Side chains at the interface of a nanobody and a RelE family toxin

The starting design is a nanobody (VHH) modelled against a RelE family toxin from a Lactobacillaceae toxin-antitoxin system. It sits over the end of a target helix and reaches a nearby strand.

Target: MEVNFYQAGCKNFFKKHVQQTDLIKSRITAAIDQERLTGMSKVKLASRHRVNGCPVYEFRLNLGKIGSARLAFTVANEQATVYFISSKLQKSSFSHDVERIIEKIC

Starting nanobody: QLQLVESGGGLVQAGGSMRLSCAASGSITGSVMGWHRQAPGKQRELVAAILSTLTYYDDSVKGRFTISRDNTKNTVYLQMNSLKVEDTAVYYCARIVYSSSGRQRYWGQGTQVTVSS

In silico complex, binder last:
Amino acid sequence: MEVNFYQAGCKNFFKKHVQQTDLIKSRITAAIDQERLTGMSKVKLASRHRVNGCPVYEFRLNLGKIGSARLAFTVANEQATVYFISSKLQKSSFSHDVERIIEKIC
Amino acid sequence: QLQLVESGGGLVQAGGSMRLSCAASGSITGSVMGWHRQAPGKQRELVAAILSTLTYYDDSVKGRFTISRDNTKNTVYLQMNSLKVEDTAVYYCARIVYSSSGRQRYWGQGTQVTVSS
């Protein structure tokens, strides 16, 4: 599935990992495709709020040497959009940051 | 609207094999296709799913069931081997798409599979 990255929510994470950007994007795409098989039944919501009527999902992703990250994304029109990605793994802090990002869109 | 029609169900003895087919009225390329089942008094549960080369199987059917697809025929298959009485259920073909309003599921009418001891 094609994955788009919302600049305002993703730029700070990718600035820290410039040389690994293609690898990270590939790993994110594979992880989202795996969750599509079960209809997103195994992922949690990042927020009560929706973007353009779509639920915002979240999961943690192990990136090996880079460490772990948490990302928030939607899936619509057979495409995914990652709105926020962070090395912060605390759920409450992550959800707060996601809501700040998506309020500018809605 | 894409239509899904299941076929191939029926009565089979335990230890036997059966192949289910799901014909779609349009292209299934790029979609998540799957099989769910519902036994009497139970909730409908995911059995197997396929997206391109990625597959998922419920633990209760791993090694016995195989999902496959033929995009040129817009058809999904479920090969069921080593059938058990516990596999008795109505089997539903499903298509999952992610539209402008998010995840949507489309169901076929179902086909009965009955495994006798």
């Amino acid at each position: 599935m094609e994955v788009n990255f919302y600049q305002a929510g993703c730029k700070n994470f990718f600035k820290k990992h410039v040389q690994q950007t293609d690898l990270i994007k590939s790993r994110i795409t594979a992880a989202i495709d795996q969750e599509r098989l079960t209809g997103m039944s195994k992922v949690k919501l990042a927020s009560r709020h929706r973007v353009n009527g779509c639920p915002v999902y979240e999961f943690r992703l192990n990136l090996g040497k880079i460490g772990s990250a948490r990302l928030a994304f939607t899936v619509a029109n057979e495409q995914a959009t990652v709105y926020f990605i962070s090395s912060k793994l605390q759920k409450s802090s992550f959800s707060h940051d996601v809501e700040r990002i998506i309020e500018k869109i809605c | 609207q894409l239509q899904l029609v299941e076929s191939g169900g029926g009565l089979v003895q335990a230890g036997g094999s059966m192949r289910l087919s799901c014909a779609a009225s349009g292209s299934i390329t790029g979609s998540v296709m799957g099989w769910h089942r519902q036994a009497p008094g139970k909730q409908r549960e995911l059995v197997a799913a396929i997206l391109s080369t990625l597959t998922y199987y419920d633990d209760s059917v791993k090694g016995r069931f195989t999902i496959s697809r033929d995009n040129t025929k817009n058809t999904v298959y479920l090969q069921m081997n080593s059938l058990k009485v516990e596999d008795t259920a109505v089997y539903y073909c499903a298509r999952i798409v992610y539209s402008s309003s998010g995840r949507q599921r489309y169901w076929g009418q179902g086909t009965q599979v009955t495994v006798s001891s």

Numbering is sequential along each chain rather than by an antibody scheme. All structures and binding effects here are computed, not measured.

The nanobody's Val32 in CDR1, framework Leu46, and Ala49, Leu51, Leu54 and Tyr56 in CDR2 cover target helix residues Asp33, Arg36, Leu37 and Thr38. CDR3 lies against target Gly39, Met40 and Val75 and pairs its backbone with Asn77 and Glu78. Each trial makes one replacement in the baseline, the best nanobody so far.

Trial 1 is Q104R, at a CDR3 glutamine with no lasting target contact. Predicted binding is weaker. The arginine finds no partner either, while binder Leu51 loses target Leu37 and binder Tyr98 loses its hydrogen bonds to target Glu78, suggesting an indirect effect.

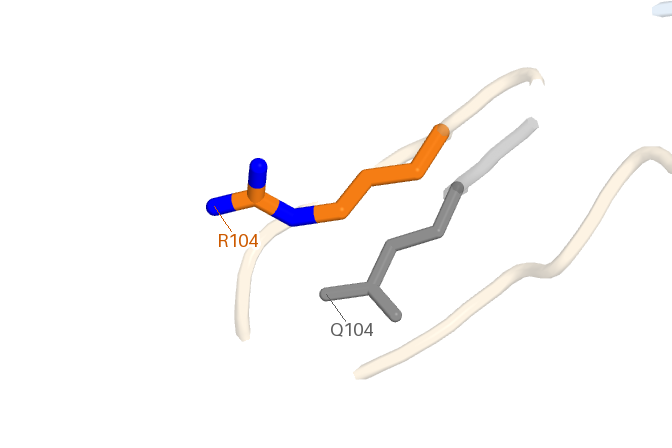
Q104R, with the old side chain gray and the new one orange; target residues, blue in close-ups, are too distant to appear. The close-ups each come from a single predicted structure, whose polar contacts are dashed; some don't hold up in repeat predictions, and the text doesn't count them.

Trial 2, Y98K, replaces a CDR3 tyrosine that rests against target Arg36, Met40 and Val75 and bonds through its backbone to Asn77 and Glu78. The replacement is predicted to be strongly deleterious. No reliable pose emerges, possibly because a charge suits this largely nonpolar patch poorly.

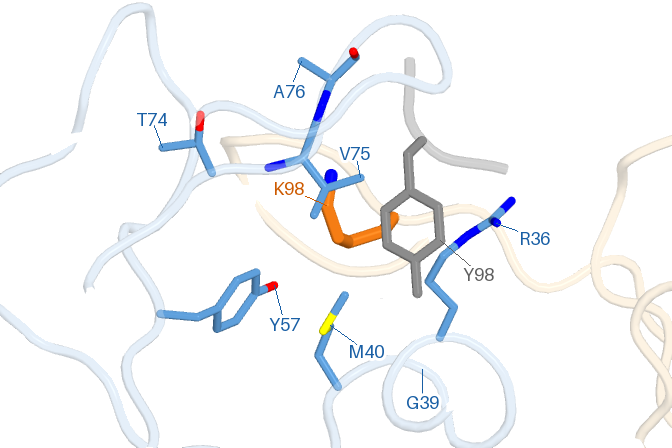
Y98K laid onto the earlier design's pose, near target Arg36, Met40 and Val75.

Trial 3 makes I96Y in CDR3, where isoleucine grazes target Gly39. The variant is a far poorer predicted binder. It cannot be placed with confidence; perhaps the ring is too bulky for the space by the helix end.

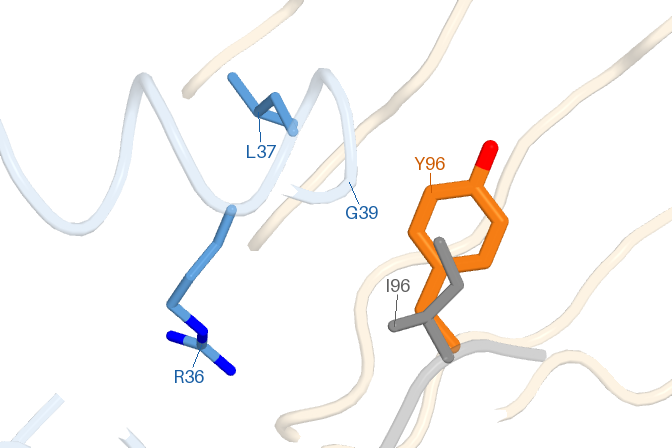
I96Y beside target Arg36, Leu37 and Gly39.

In trial 4, L51F changes a CDR2 leucine lying against target Asp33, Arg36 and Leu37. This is predicted to destabilize the complex. Phenylalanine keeps only Arg36, and CDR3 loses some backbone bonds to target Asn77 and Glu78. A branched side chain probably fits the helix better than a flat ring.

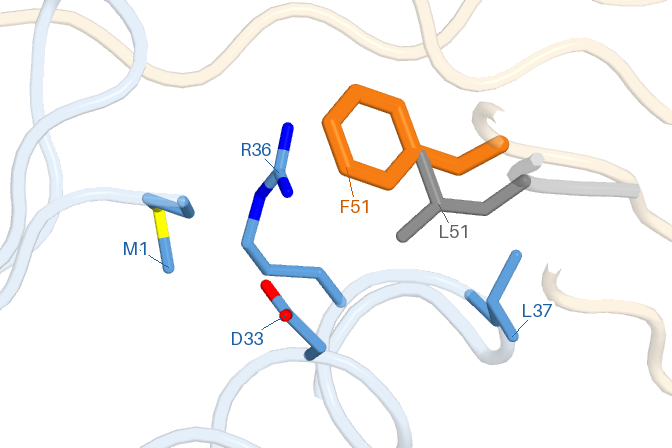
L51F with target Asp33, Arg36 and Leu37.

Trial 5, T55I, alters a CDR2 threonine that just reaches target Leu37. Predicted binding weakens. Isoleucine makes the same marginal contact, but binder Leu51 parts from target Leu37 and binder Tyr98 from target Glu78. The larger side chain may disturb how the loops sit.

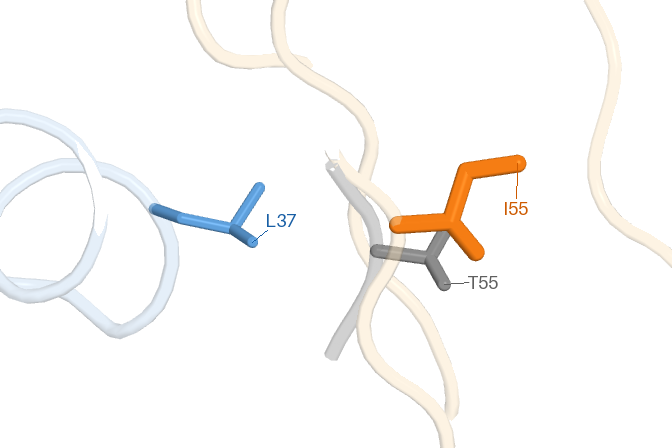
T55I next to target Leu37.

Trial 6 is Y98I, at the tyrosine covering target Arg36, Met40 and Val75. It is predicted to be neutral, and the tyrosine stays. Isoleucine contacts Gly39, Met40 and Val75. CDR3 gives up its bonds to target Asn77, while binder Arg95 gains a salt bridge to target Glu78 and binder Ser100 a hydrogen bond to target Arg50. Retained hydrophobic packing and the new bonds plausibly offset the losses.

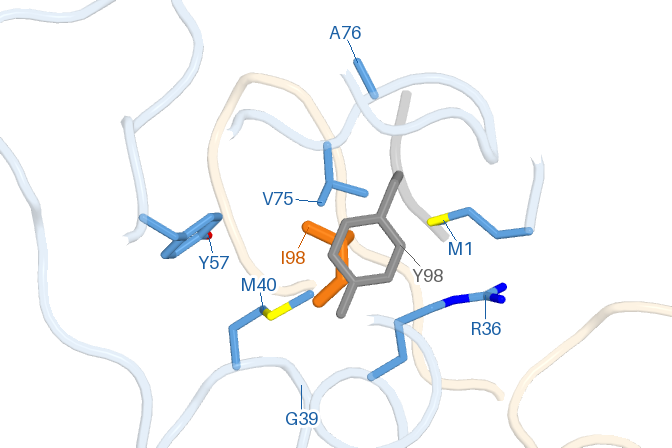
Y98I among target Gly39, Met40 and Val75.

Trial 7, R105Q, replaces a CDR3 arginine that brushes target Thr38 and Gly39. The result is a poorer predicted binder. Glutamine has no steady contact, and binder Leu46 and Leu51 lose target Thr38 and Leu37, respectively. Arginine's reach may help seat the nanobody on the helix.

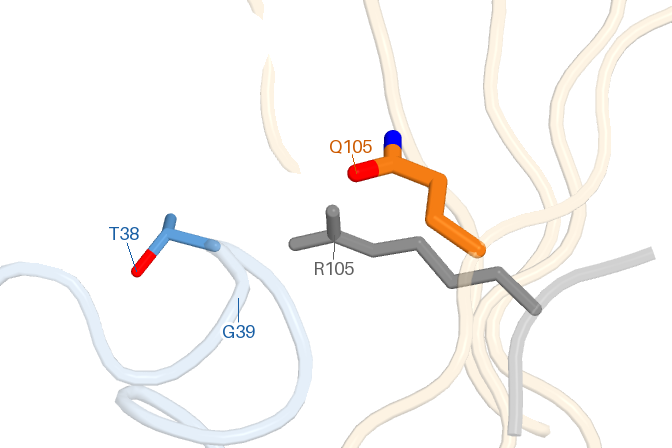
R105Q near target Thr38 and Gly39.

Trial 8 makes S99I, at a CDR3 serine whose backbone pairs with that of target Asn77. The replacement is predicted to be beneficial and enters the baseline. Isoleucine keeps the same bond and adds none, so the contacts do not explain the gain.

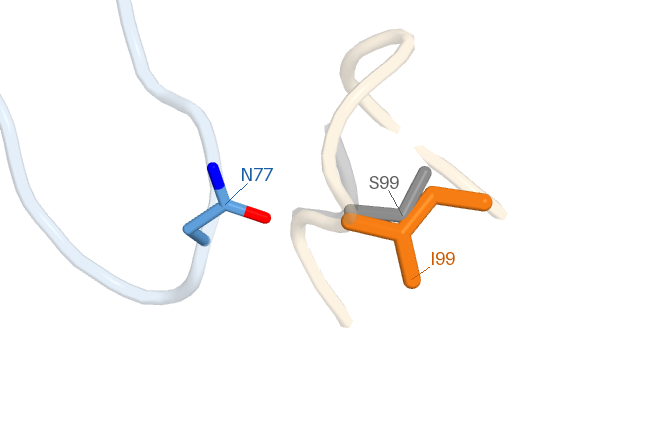
S99I beside target Asn77.

Trial 9 is I96L, at an isoleucine that now rests against target Gly39. Predicted binding is stronger, and leucine is carried forward. It only skims target Arg36 through Gly39, but binder Tyr98 and Arg105 gain hydrogen bonds to the backbone of target Arg36 and Thr38, respectively. Moving the side chain's branch point probably lets these neighbours settle.

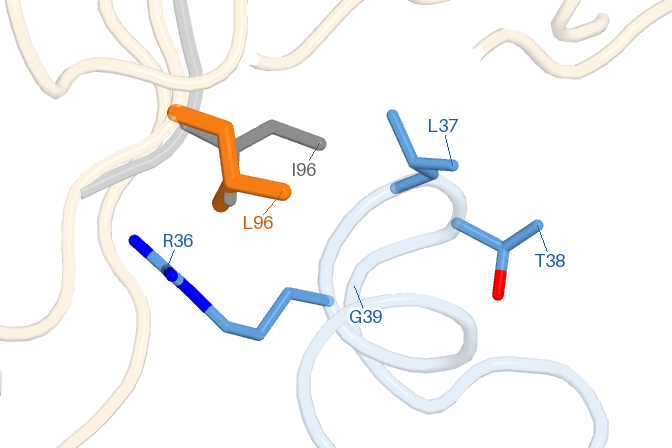
I96L with target Arg36, Leu37, Thr38 and Gly39.

In trial 10, R103P replaces a CDR3 arginine that lies on target Gly39 and hydrogen bonds to its backbone. This is predicted to stabilize the complex, and it joins the baseline. Proline still covers Gly39, which binder Tyr98 now contacts and hydrogen bonds to, and binder Ser101 bonds to target Arg50. Backbone bonds from binder Tyr98 to target Glu78 and from binder Ile99 to target Asn77 disappear. Proline restricts the backbone and may favor this rearranged loop.

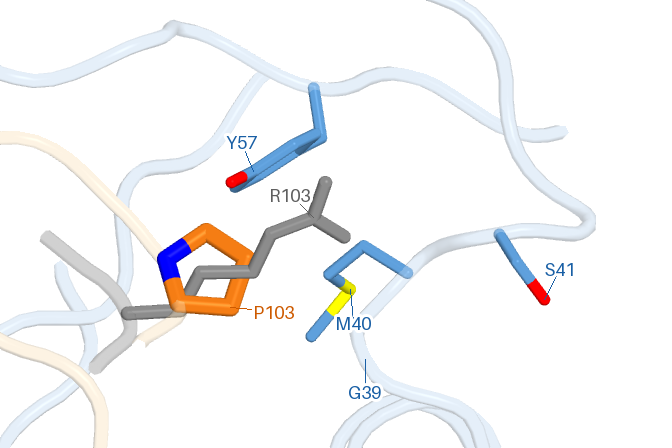
R103P near target Gly39, Met40, Ser41 and Tyr57.

Trial 11, L96F, changes the leucine that skims target Arg36 through Gly39. Predicted binding is much weaker. Phenylalanine presses against Leu37, Thr38 and Gly39, so more contact need not mean a better fit. As with tyrosine here, the ring may crowd the helix end.

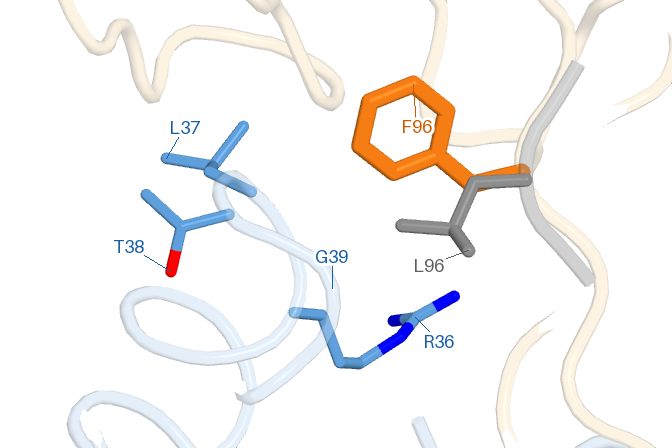
L96F against target Leu37, Thr38 and Gly39.

Trial 12 is Y98V. The tyrosine now contacts target Arg36, Gly39, Met40 and Val75 and bonds to the backbone of Arg36, Gly39 and Asn77. The replacement is predicted to destabilize the complex greatly. Valine retains only Met40 and Val75, and binder Ser101 loses target Arg50. Valine may be too short to span the patch, although the tolerated isoleucine was tried in a different baseline.

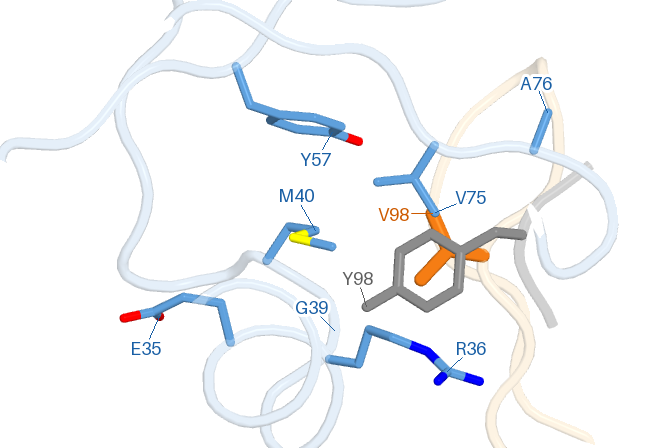
Y98V among target Arg36, Gly39, Met40 and Val75.

Trial 13 makes S100R, at a CDR3 serine now paired backbone to backbone with target Cys54. Predicted binding is about the same, so serine remains. Arginine lies along target Asn52, Gly53 and Cys54 without that bond, apparently an even trade.

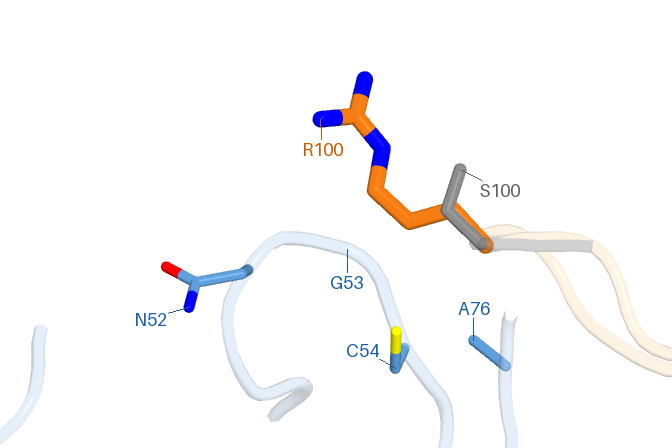
S100R beside target Asn52, Gly53 and Cys54.

Trial 14, Y98D, replaces the tyrosine spanning target Arg36, Gly39, Met40 and Val75. The variant is a much poorer predicted binder. Aspartate forms a salt bridge with Arg36 and keeps Val75 and Asn77, but leaves Gly39 and Met40. The charge pair seemingly cannot repay the lost nonpolar packing.

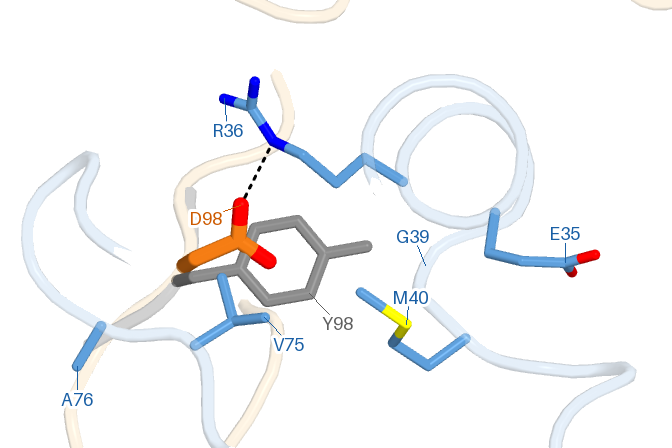
Y98D with target Arg36, Met40 and Val75.

Trial 15 is P103H, at the proline covering target Gly39. It is predicted to be deleterious. Histidine also contacts Gly39, and the earlier backbone bonds to target Asn77 and Glu78 return, while binder Ser101 loses target Arg50. This fits the idea that proline holds a more favorable loop shape.

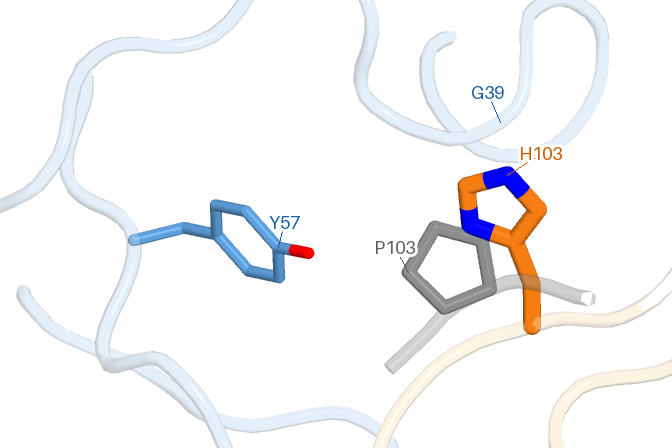
P103H near target Gly39 and Tyr57.

In trial 16, L96E replaces the leucine in light contact with target Arg36 through Gly39. Predicted binding is far weaker. Glutamate grazes Arg36 and Gly39 without a salt bridge. Binder Tyr98 loses its bond to target Arg36, and binder Leu51 and Tyr56 lose target Leu37 and Lys42, although some other contacts return. An unpaired charge by the backbone carbonyls of the helix end is probably costly.

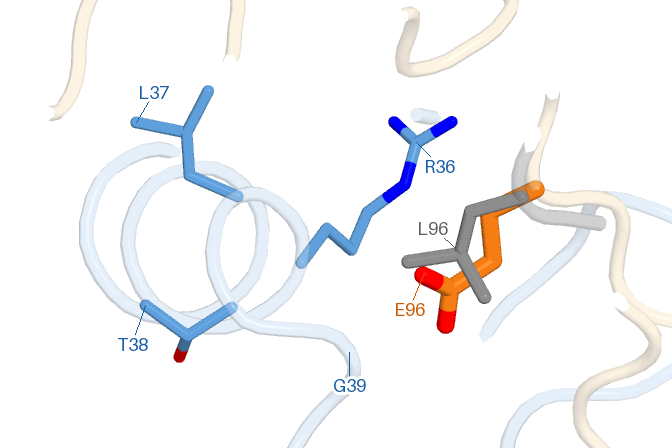
L96E beside target Arg36, Leu37, Thr38 and Gly39.

Trial 17, T55V, alters the threonine now at the fringe of target Gln34 and Leu37. The predicted effect is neutral, and the baseline stands. Valine gains a backbone hydrogen bond to Gln34. Being close to threonine in size, it may avoid the disturbance seen with isoleucine.

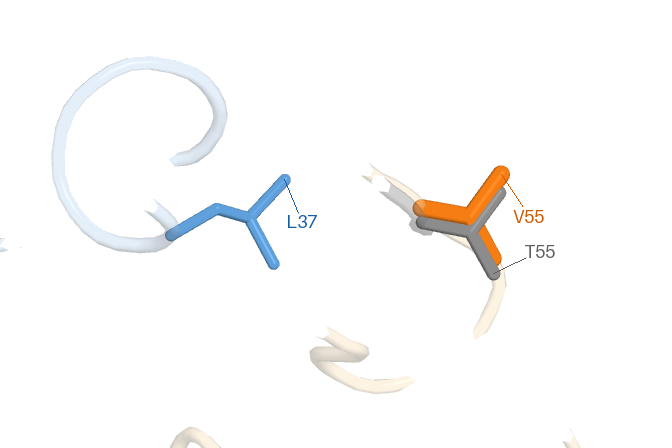
T55V next to target Leu37.

Trial 18 makes S100K, at the serine bonded to the backbone of target Cys54. Predicted binding is essentially unchanged, and lysine is not kept. It lies along target Asn52, Gly53 and Cys54 and bonds to the backbone of Asn52 instead, which seems merely to balance the loss.

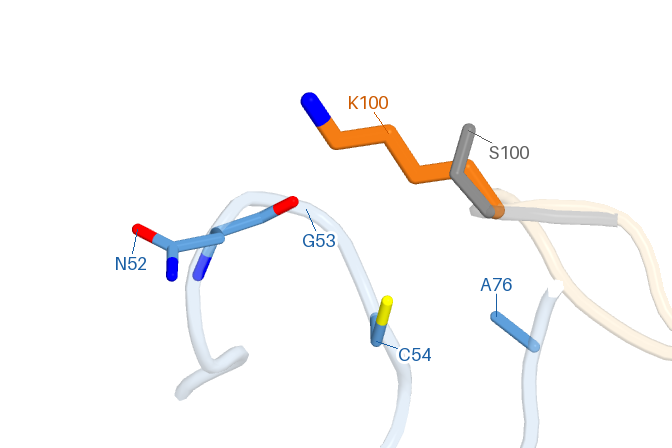
S100K with target Asn52, Gly53 and Cys54.

The best design overall carries S99I, I96L and R103P. It is a far better predicted binder than the start, and its interface is modelled with confidence.

Final nanobody: QLQLVESGGGLVQAGGSMRLSCAASGSITGSVMGWHRQAPGKQRELVAAILSTLTYYDDSVKGRFTISRDNTKNTVYLQMNSLKVEDTAVYYCARLVYISSGPQRYWGQGTQVTVSS

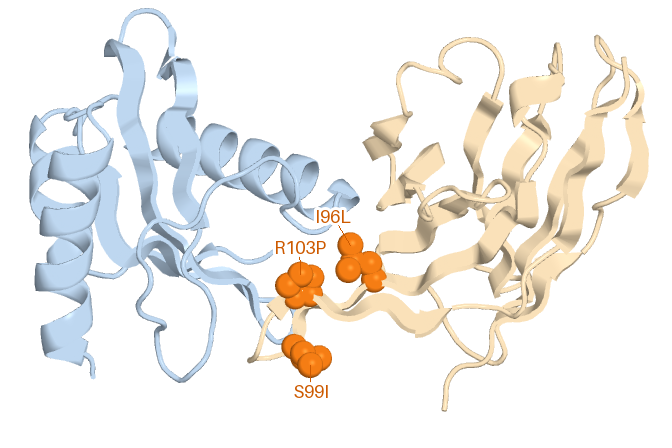
The final complex, with the target pale blue, the nanobody pale orange and the side chains from I96L, S99I and R103P as orange spheres.

Against this target, the predictions favor a largely nonpolar cover over the helix around Leu37, supplied by binder Val32, Leu46, Ala49, Leu51, Leu54 and Tyr56. They favor a large hydrophobic side chain at binder position 98, where tyrosine spans target Met40 and Val75 while hydrogen bonding to exposed backbone. Around it, the preferred CDR3 has leucine at 96, isoleucine at 99, proline at 103 over target Gly39, and arginine at 105 reaching target Thr38. Binder position 100 accepts long basic residues, and 55 accepts valine, without predicted gain.

The predictions disfavor aromatic rings at binder positions 51 and 96, glutamate at 96, and a charge or a short side chain at 98. They also disfavor isoleucine at 55 and arginine at 104, where side chains that scarcely meet the target still appear to loosen contacts elsewhere.